# Nanobody design against an ABC transporter substrate-binding protein

The target is an ABC transporter substrate-binding protein from a Gammaproteobacteria bacterium.

Target sequence: MKTFATLALVLLSLVVQADNRTPDQVVTETAETLARHIEGKQAWLAANPAELYKLVDEVFLPVFDTDYAGRLVLGKNWRTATPEQRKKFIDTFYDFLLHSYARHVLRFERDKVRILPAASAVPDPKNTVVKSIMQLDDGTTLPVNYSLHKTKDGWRAFDVRIEGISYVQNYRNQFNAEISAKGIDAVIARLQADAAKMDTIASPGPKPAVPGAAPK

Starting nanobody, numbered sequentially: QVQLQESGGGLVQAGGSLRLSCATSTHISSIDEMAWFRQAPGKEREFVAVLILVLGDADYANSVKNRFTISRDNAKNTVYLQMNSLKPEDTAVYYCAALQYTDDSDLDSGYDNWGQGTQVTVSS

In silico complex, binder last:
């Protein structure tokens, strides 16, 4: 198993080297990298959550801007949070997302997703949306759009929008209400507890608490 | 460096409406947030509204919620503040502000760029 861990580190390093890609290439290559890493390993990864979390983190961390997404999610509460609270929230929220959604990654099918070329009339844009279409089992399609912004290390994603519903906007609205009621430290503690609860689920059956599956 | 130019201020009767404009020197797709602040004489500058351009989402101070609306026109590189049901306590200089995130920016920083302000006076 140490040999596979070493190989995963080498593959992650190769992904991080791609800094001249277009926004649609970043999304496409990340999807292809994910598909390669899970191929033939889905049952093993489902049985080994720590390895699943590590794989998902290594595939997405180079292309996701956690600091920026966390800033947007905190919204107006960012300015009243201390630098330590900001960092703890960002790390805790990412960990919560990882533990809440990593197992859904195992159902990813590259051939059911079509990623469209990015287009912009603005010279040298700083922000863009990559559109994609996901085919569902009943043959209908679902728009899944990714928001990216340009950094000095390349294009990085900070939001996903499914059927017009932004994950960042939804969490921002939820956390704004919770922080207003209980303060940011209470929200951080809740997210830590929720992530830890996912860790005690060795093999998820249908748990009602995994509906980061959208409120309908 | 983004330059901001406010316009649309003036004198209006209580209960009336004004629309403020903030034109930017760059395409607004390069700006992450645009906000309005106001400062009455002898008071500190206070938050009024923000448009999170990258999300298309807005937040408002409680004192203006349901009376003020922030919006944009991308083709004109302009953000607007529609102010309805104006009250004498809305009298202030209104400032536009913009934030551009970079990897090198301290996320703790406030808004990077500010306009010179436009006076709004609401008579009773």
């Amino acid at each position: 198993m140490k040999t596979f861990a070493t190989l995963a580190l080498v593959l992650l390093s190769l992904v991080v080297q791609a800094d001249n890609r277009t926004p649609d290439q970043v999304v496409t290559e990340t999807a292809e990298t994910l598909a390669r890493h899970i191929e033939g390993k889905q049952a093993w990864l489902a049985a080994n959550p720590a390895e699943l979390y590590k794989l998902v983190d290594e595939v997405f961390l180079p292309v996701f801007d956690t600091d920026y997404a966390g800033r947007l999610v905190l919204g107006k509460n960012w300015r009243t949070a201390t630098p330590e609270q900001r960092k703890k929230f960002i790390d805790t929220f990412y960990d919560f997302l990882l533990h809440s959604y990593a197992r859904h990654v195992l159902r990813f099918e590259r051939d059911k997703v079509r990623i469209l070329p990015a287009a912009s009339a603005v010279p040298d844009p700083k922000n863009t949306v990559v559109k994609s279409i996901m085919q569902l089992d009943d043959g209908t399609t679902l728009p899944v759009n990714y928001s990216l912004h340009k950094t000095k290390d390349g294009w990085r994603a900070f939001d996903v929008r499914i059927e017009g519903i932004s994950y960042v906007q939804n969490y921002r609205n939820q956390f704004n209400a919770e922080i207003s009621a209980k303060g940011i430290d209470a929200v951080i503690a809740r997210l830590q507890a929720d992530a830890a609860k996912m860790d005690t689920i060795a093999s998820p059956g249908p748990k009602p608490a995994v509906p980061g599956a959208a409120p309908k | 460096q983004v330059q901001l130019q406010e316009s649309g201020g003036g004198l209006v009767q209580a209960g009336g409406s004004l629309r403020l404009s903030c034109a930017t020197s760059t395409h607004i797709s390069s700006i992450d947030e645009m906000a309005w602040f106001r400062q009455a004489p002898g008071k500190e500058r206070e938050f009024v509204a923000v448009l999170i351009l990258v999300l298309g989402d807005a937040d408002y101070a409680n004192s203006v919620k349901n009376r003020f609306t922030i919006s944009r026109d991308n083709a004109k590189n302009t953000v607007y503040l529609q102010m309805n049901s104006l009250k004498p306590e809305d009298t202030a200089v209104y400032y536009c502000a913009a934030l551009q995130y970079t990897d090198d920016s301290d996320l703790d920083s406030g808004y990077d760029n500010w306009g010179q302000g436009t006076q709004v006076t609401v008579s009773s």

All structures and outcomes here are computational predictions, and none has been tested experimentally.

## 1. S29L

Binder Ser29, in CDR1, hydrogen bonds through its backbone to target Asn127. The sequence containing S29L is predicted to bind about as tightly as the starting design, which remains the parent sequence (the best design so far). Leu29 loses that bond and only grazes target Val122 and Asn127, so its hydrophobic bulk probably goes unused.

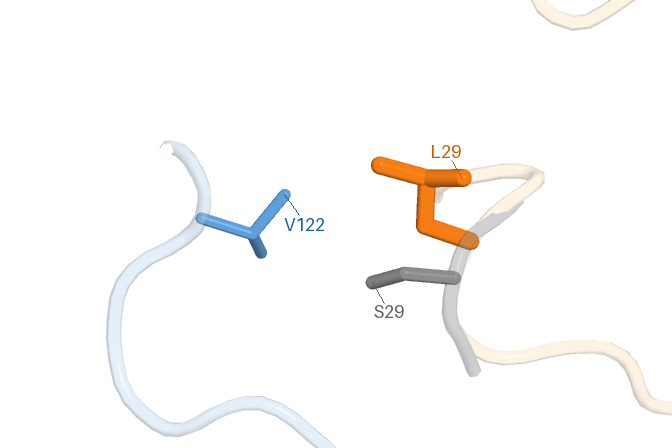
S29L beside target Val122, with the old side chain in gray, the new one in orange and the target in blue. Here and below, any dashes link polar atoms that lie close in one sampled model; only those that persist from model to model count as bonds in the text.

## 2. S30R

Binder Ser30, in CDR1, rests against target Lys126. In comparison to the parent sequence, the binder carrying S30R shows essentially no change in predicted affinity, and is not kept. Arg30 hydrogen bonds to the backbone of target Asp124 but brings positive charge near Lys126, and the two effects may cancel.

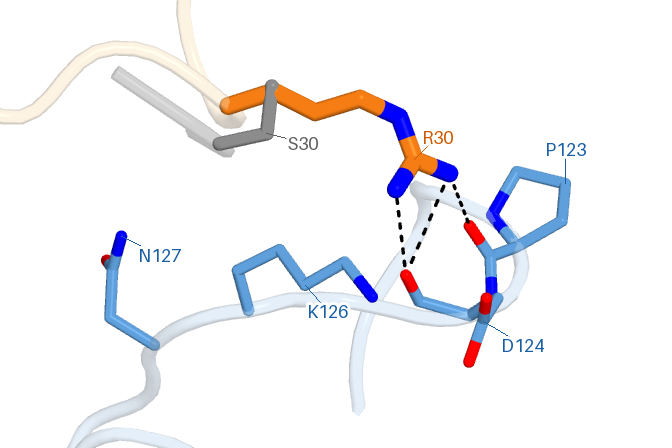
S30R with target Pro123, Asp124, Lys126 and Asn127.

## 3. H27Y

Binder His27, in CDR1, lies against target Val122. Relative to the parent sequence, H27Y makes the modelled interaction neither stronger nor weaker, and is set aside. Tyr27 keeps that contact and also reaches target Pro123, but one ring apparently serves as well as the other.

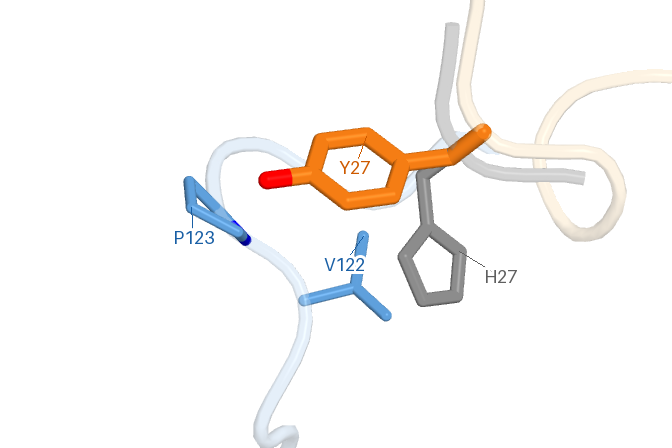
H27Y beside target Val122 and Pro123.

## 4. D32S+V54A

Binder Asp32 (CDR1) touches and hydrogen bonds to target Tyr68, while binder Val54 (CDR2) sits against target Leu72, Asn127 and Phe158. The sequence containing D32S+V54A is predicted to bind with roughly unchanged tightness, so the parent sequence stays. Ser32 only brushes Tyr68 and Asn127, and Ala54 retains just Phe158. New packing elsewhere, of binder Phe37 on target Arg79 and binder Leu55 on target Asp159, may offset the smaller side chains.

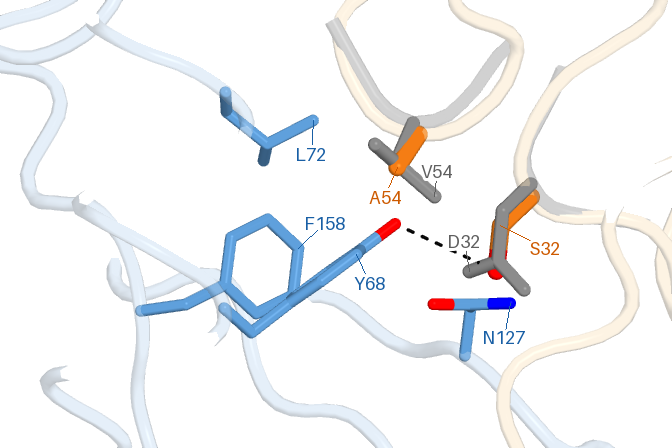
D32S+V54A with target Tyr68, Leu72, Asn127 and Phe158.

## 5. S30R+G110D

Binder Ser30 contacts target Lys126, whereas Gly110, in CDR3, has no stable partner. Compared with the parent sequence, the binder carrying S30R+G110D shows a gain in predicted affinity and becomes the new parent sequence. Arg30 again bonds to the backbone of target Asp124, and Asp110 forms a salt bridge with target Arg79. Since S30R alone is neutral, this new charge pair is the likely source of the gain.

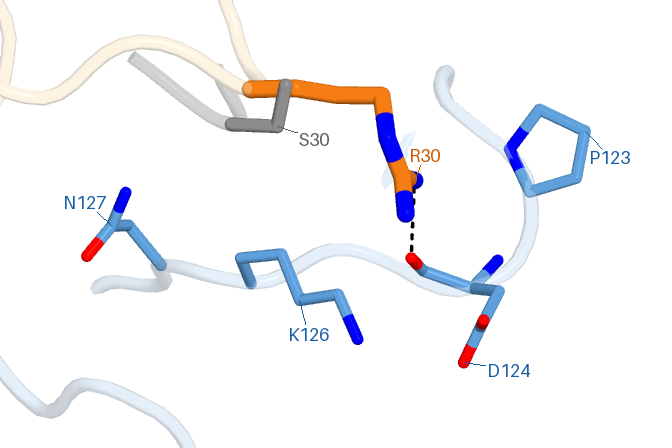
The S30R mutation of this pair, with target Pro123, Asp124, Lys126 and Asn127.

## 6. L107D+D110Q

In CDR3, Leu107 packs against target Asp67 and Trp78, with a backbone hydrogen bond to the latter, and binder Asp110 pairs with target Arg79. Relative to the parent sequence, L107D+D110Q makes the computed interaction weaker, and is dropped. Asp107 merely skims target Arg86, and the uncharged Gln110 has no lasting contact. Lost packing, a carboxylate placed near Asp67 and the broken salt bridge could each contribute.

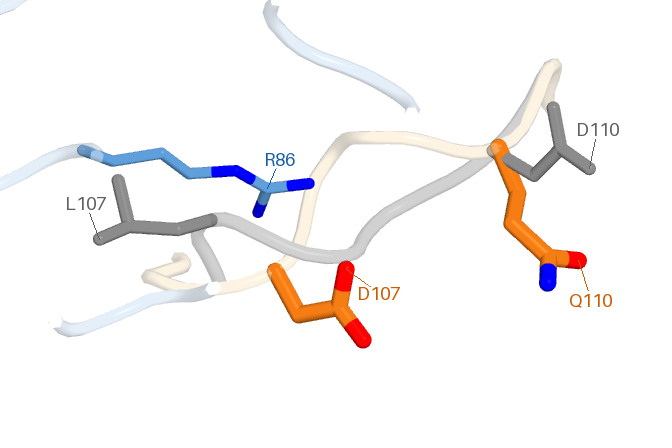
L107D+D110Q near target Arg86, with the old binder laid onto the new pose.

## 7. D103P

Binder Asp103, in CDR3, touches target Lys152 and hydrogen bonds to its backbone. The sequence containing D103P is predicted to bind more tightly and becomes the parent sequence. Pro103 trades those contacts for packing against target His149 and Thr151. Proline may stiffen the loop in a useful shape, and it removes a negative charge from the neighborhood of target Asp65 and Asp153.

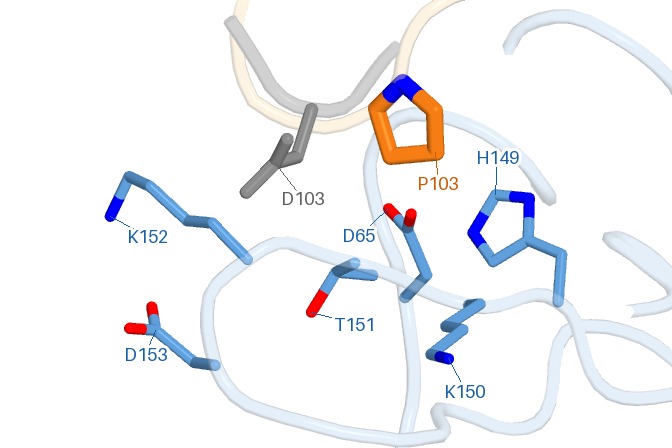
D103P with target Asp65 and the stretch from His149 to Asp153.

## 8. L99F+Y111F

In CDR3, Leu99 grazes target Arg71 and Tyr111 rests on target Arg79. In comparison to the parent sequence, the binder carrying L99F+Y111F shows a loss of predicted affinity and is discarded. Phe99 packs against Arg71, but binder Tyr101 loses its contact with that arginine, and Phe111 hardly reaches Arg79. These losses may outweigh the new packing, though this mutant cannot separate the two mutations.

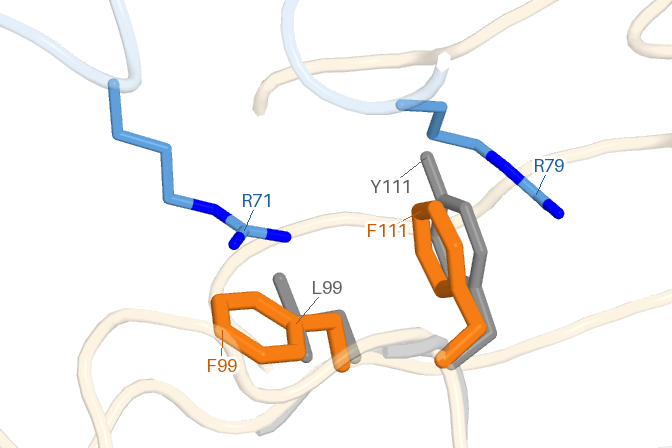
L99F+Y111F with target Arg71 and Arg79.

## 9. S29Y+D110R

Binder Ser29 now only brushes target Val122 and Asn127, and binder Asp110 holds its salt bridge to target Arg79. Relative to the parent sequence, S29Y+D110R makes the modelled interaction weaker, and is not kept. Tyr29 settles against Val122, while Arg110 finds no stable partner. Reversing the charge opposite Arg79 is the likelier cause, consistent with mutant 6, although an effect of Tyr29 cannot be excluded.

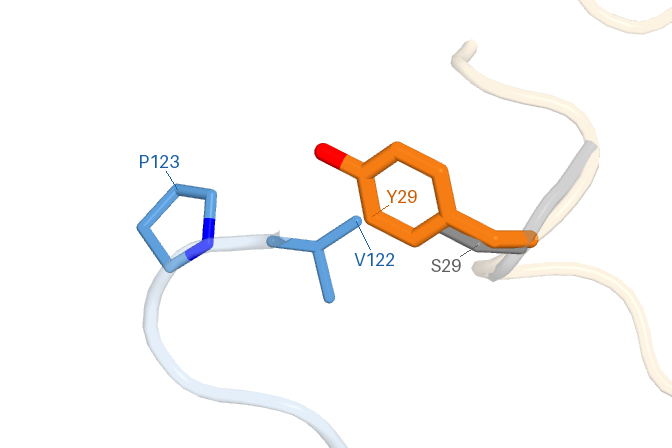
The S29Y mutation of this pair, beside target Val122 and Pro123.

## 10. L53S+L99F

Binder Leu53, in CDR2, makes no lasting target contact, and binder Leu99 lightly touches target Arg71. The sequence containing L53S+L99F is predicted to bind more tightly and becomes the parent sequence. Ser53 also stays off the target, while Phe99 packs against Arg71 and binder Glu33 gains a salt bridge to the same arginine. Binder Leu55 shifts from target Leu72, Asp159 and Arg161 to Gln169. An aromatic ring suits arginine's flat, charged group, and serine may let CDR2 resettle, but neither mutation is tested alone.

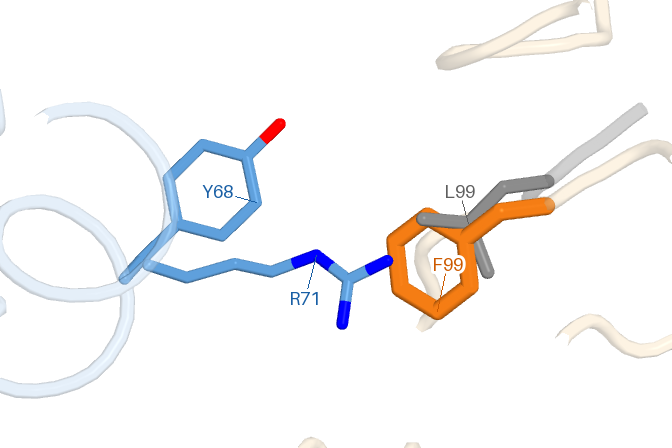
The L99F mutation of this pair, with target Tyr68 and Arg71.

## 11. I52P

Binder Ile52, in CDR2, makes only glancing contact with target Leu72 and Arg172. Compared with the parent sequence, the binder carrying I52P shows a large loss of predicted affinity and is rejected. The mutant cannot be placed reliably on the target, so contacts offer no explanation. Proline lacks an amide hydrogen and restricts the backbone, which may distort the strand leading into the loop.

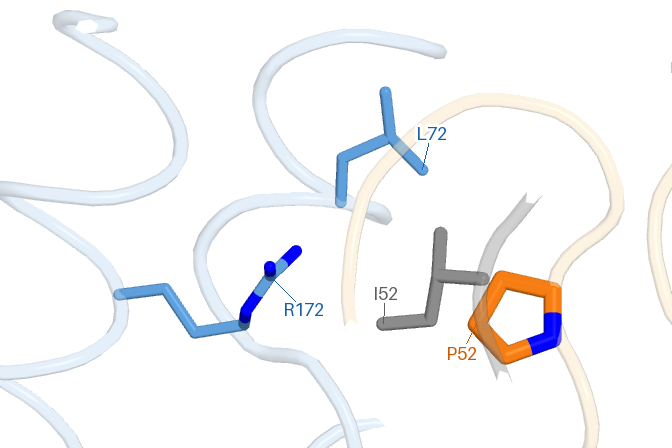
I52P with target Leu72 and Arg172.

## 12. D59Y+Y101E

Binder Asp59 (CDR2) forms a salt bridge with target Arg172 and a hydrogen bond to Asn176. Binder Tyr101 (CDR3) lies against target Tyr68 and His149, and hydrogen bonds to Lys126 and the Lys150 backbone. Relative to the parent sequence, D59Y+Y101E makes the computed interaction weaker, and is dropped.

Tyr59 contacts target Gly75, Lys76 and Arg172 and bonds to the Lys76 backbone, but cannot form the salt bridge. Glu101 keeps Tyr68 and Lys126, swaps packing on His149 for a hydrogen bond, and loses Lys150. Either the missing charge at 59 or the missing ring at 101 could be responsible.

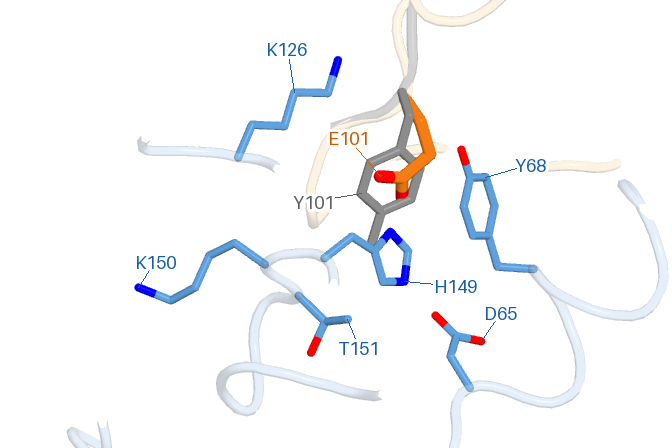
The Y101E mutation of this pair, with target Tyr68, Lys126, His149 and Lys150.

## 13. F99L+P103H

Binder Phe99 rests on target Arg71, and binder Pro103 now lies along target Lys150, Thr151 and Lys152. The sequence containing F99L+P103H is predicted to bind far more loosely and is discarded. Leu99 scarcely reaches Arg71. His103 keeps Thr151 and Lys152, adding a backbone hydrogen bond to the latter, but binder Tyr101 loses target His149 and Lys150. Removing both the phenyl ring and the proline's constraint plausibly unsettles this stretch of CDR3.

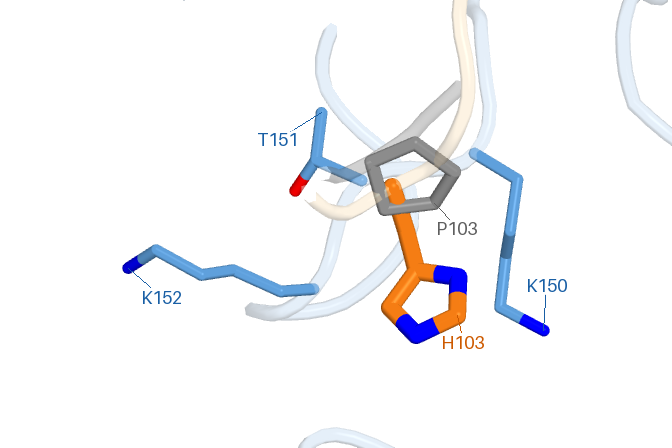
The P103H mutation of this pair, with target Lys150, Thr151 and Lys152.

## 14. Y101S

Binder Tyr101 spans target Tyr68, Lys126, His149 and Lys150. In comparison to the parent sequence, the binder carrying Y101S shows a loss of predicted affinity and is not kept. Ser101 retains only the bond from its backbone to Lys126. This single mutation suggests that tyrosine's ring and long reach matter, and that a hydroxyl on a short side chain cannot replace them.

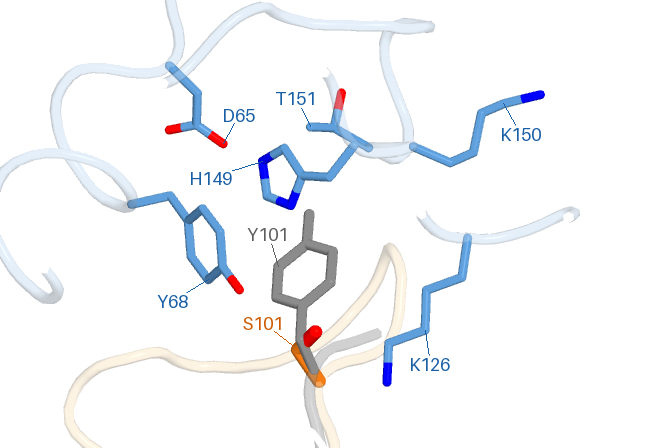
Y101S with target Tyr68, Lys126, His149 and Lys150.

## 15. D104V

Binder Asp104, in CDR3, just grazes target Lys152. Relative to the parent sequence, D104V makes the modelled interaction neither stronger nor weaker, and is set aside. Val104 has no stable contact, which suggests a peripheral position.

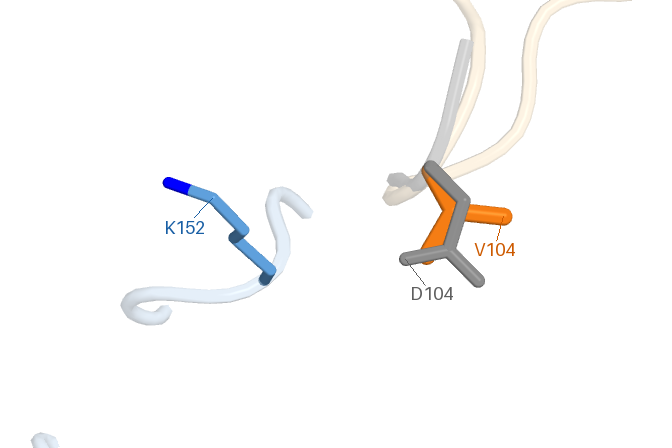
D104V near target Lys152.

## 16. D32E

Binder Asp32 now forms a salt bridge with target Lys126. The sequence containing D32E is predicted to bind about as tightly as the parent sequence, which stays. Glu32 makes the same bridge, the flexible lysine probably accommodating the extra length.

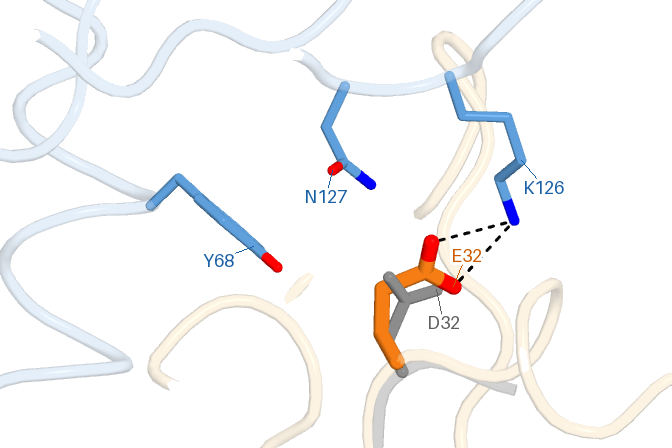
D32E with target Tyr68, Lys126 and Asn127.

## 17. D108G

Binder Asp108, in CDR3, holds target Arg86 through a salt bridge and a backbone hydrogen bond. Compared with the parent sequence, the binder carrying D108G shows essentially no change in predicted affinity and is not adopted. Gly108 keeps the backbone bond, so the salt bridge seems to add little, perhaps because water competes for it.

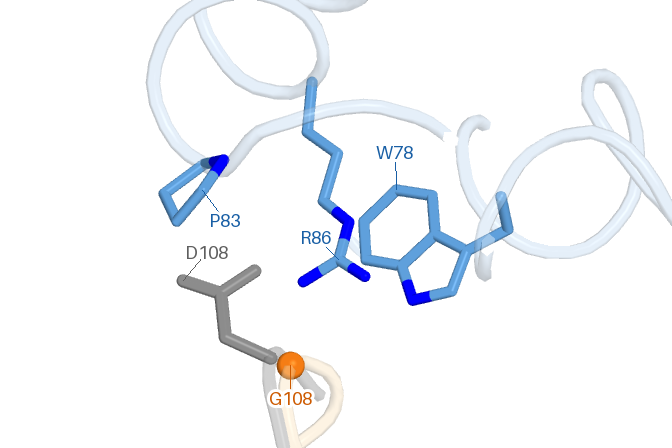
D108G with target Trp78, Pro83 and Arg86.

## Final design and what the target favors

The best design is mutant 10, which carries S30R+L53S+L99F+D103P+G110D. It is predicted to bind far better than the starting nanobody, with a confidently modelled interface.

Final sequence: QVQLQESGGGLVQAGGSLRLSCATSTHISRIDEMAWFRQAPGKEREFVAVLISVLGDADYANSVKNRFTISRDNAKNTVYLQMNSLKPEDTAVYYCAAFQYTPDSDLDSDYDNWGQGTQVTVSS

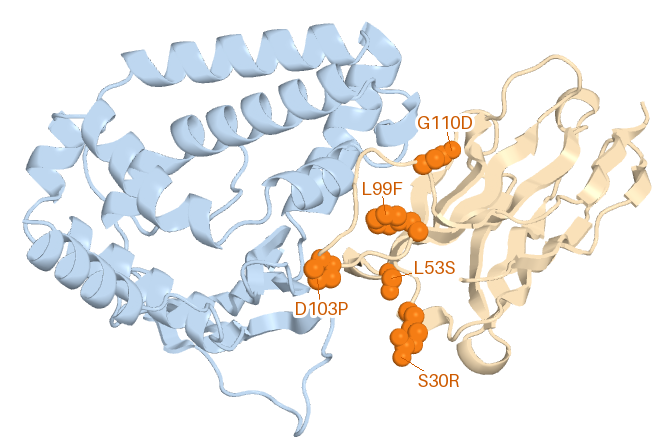
The final complex, with the target pale blue, the binder pale orange and side chains that differ from the start as orange spheres.

The predictions favor a binder that leans on CDR3: aspartate at 110 opposite target Arg79, tyrosine at 101 against target Tyr68 and His149, and proline at 103 beside target Thr151. Phenylalanine at 99 on target Arg71, leucine at 107 by target Asp67 and serine at 53 also appear in the favored design, though their evidence comes only from paired mutations. CDR2 completes the modelled interface, with hydrophobic Val54 and Leu55 on target Leu72, Phe158 and Val168, and acidic Asp57 and Asp59 facing target Arg172.

Acidic side chains generally suit this arginine- and lysine-rich surface, except near target Asp65 and Asp153, yet not every salt bridge counts. Binder position 108 tolerates losing one, and 104 and the tested CDR1 positions appear permissive. The predictions disfavor proline at 52, a small residue at 101, and combinations that remove the negative charge at 110 or replace both Phe99 and Pro103.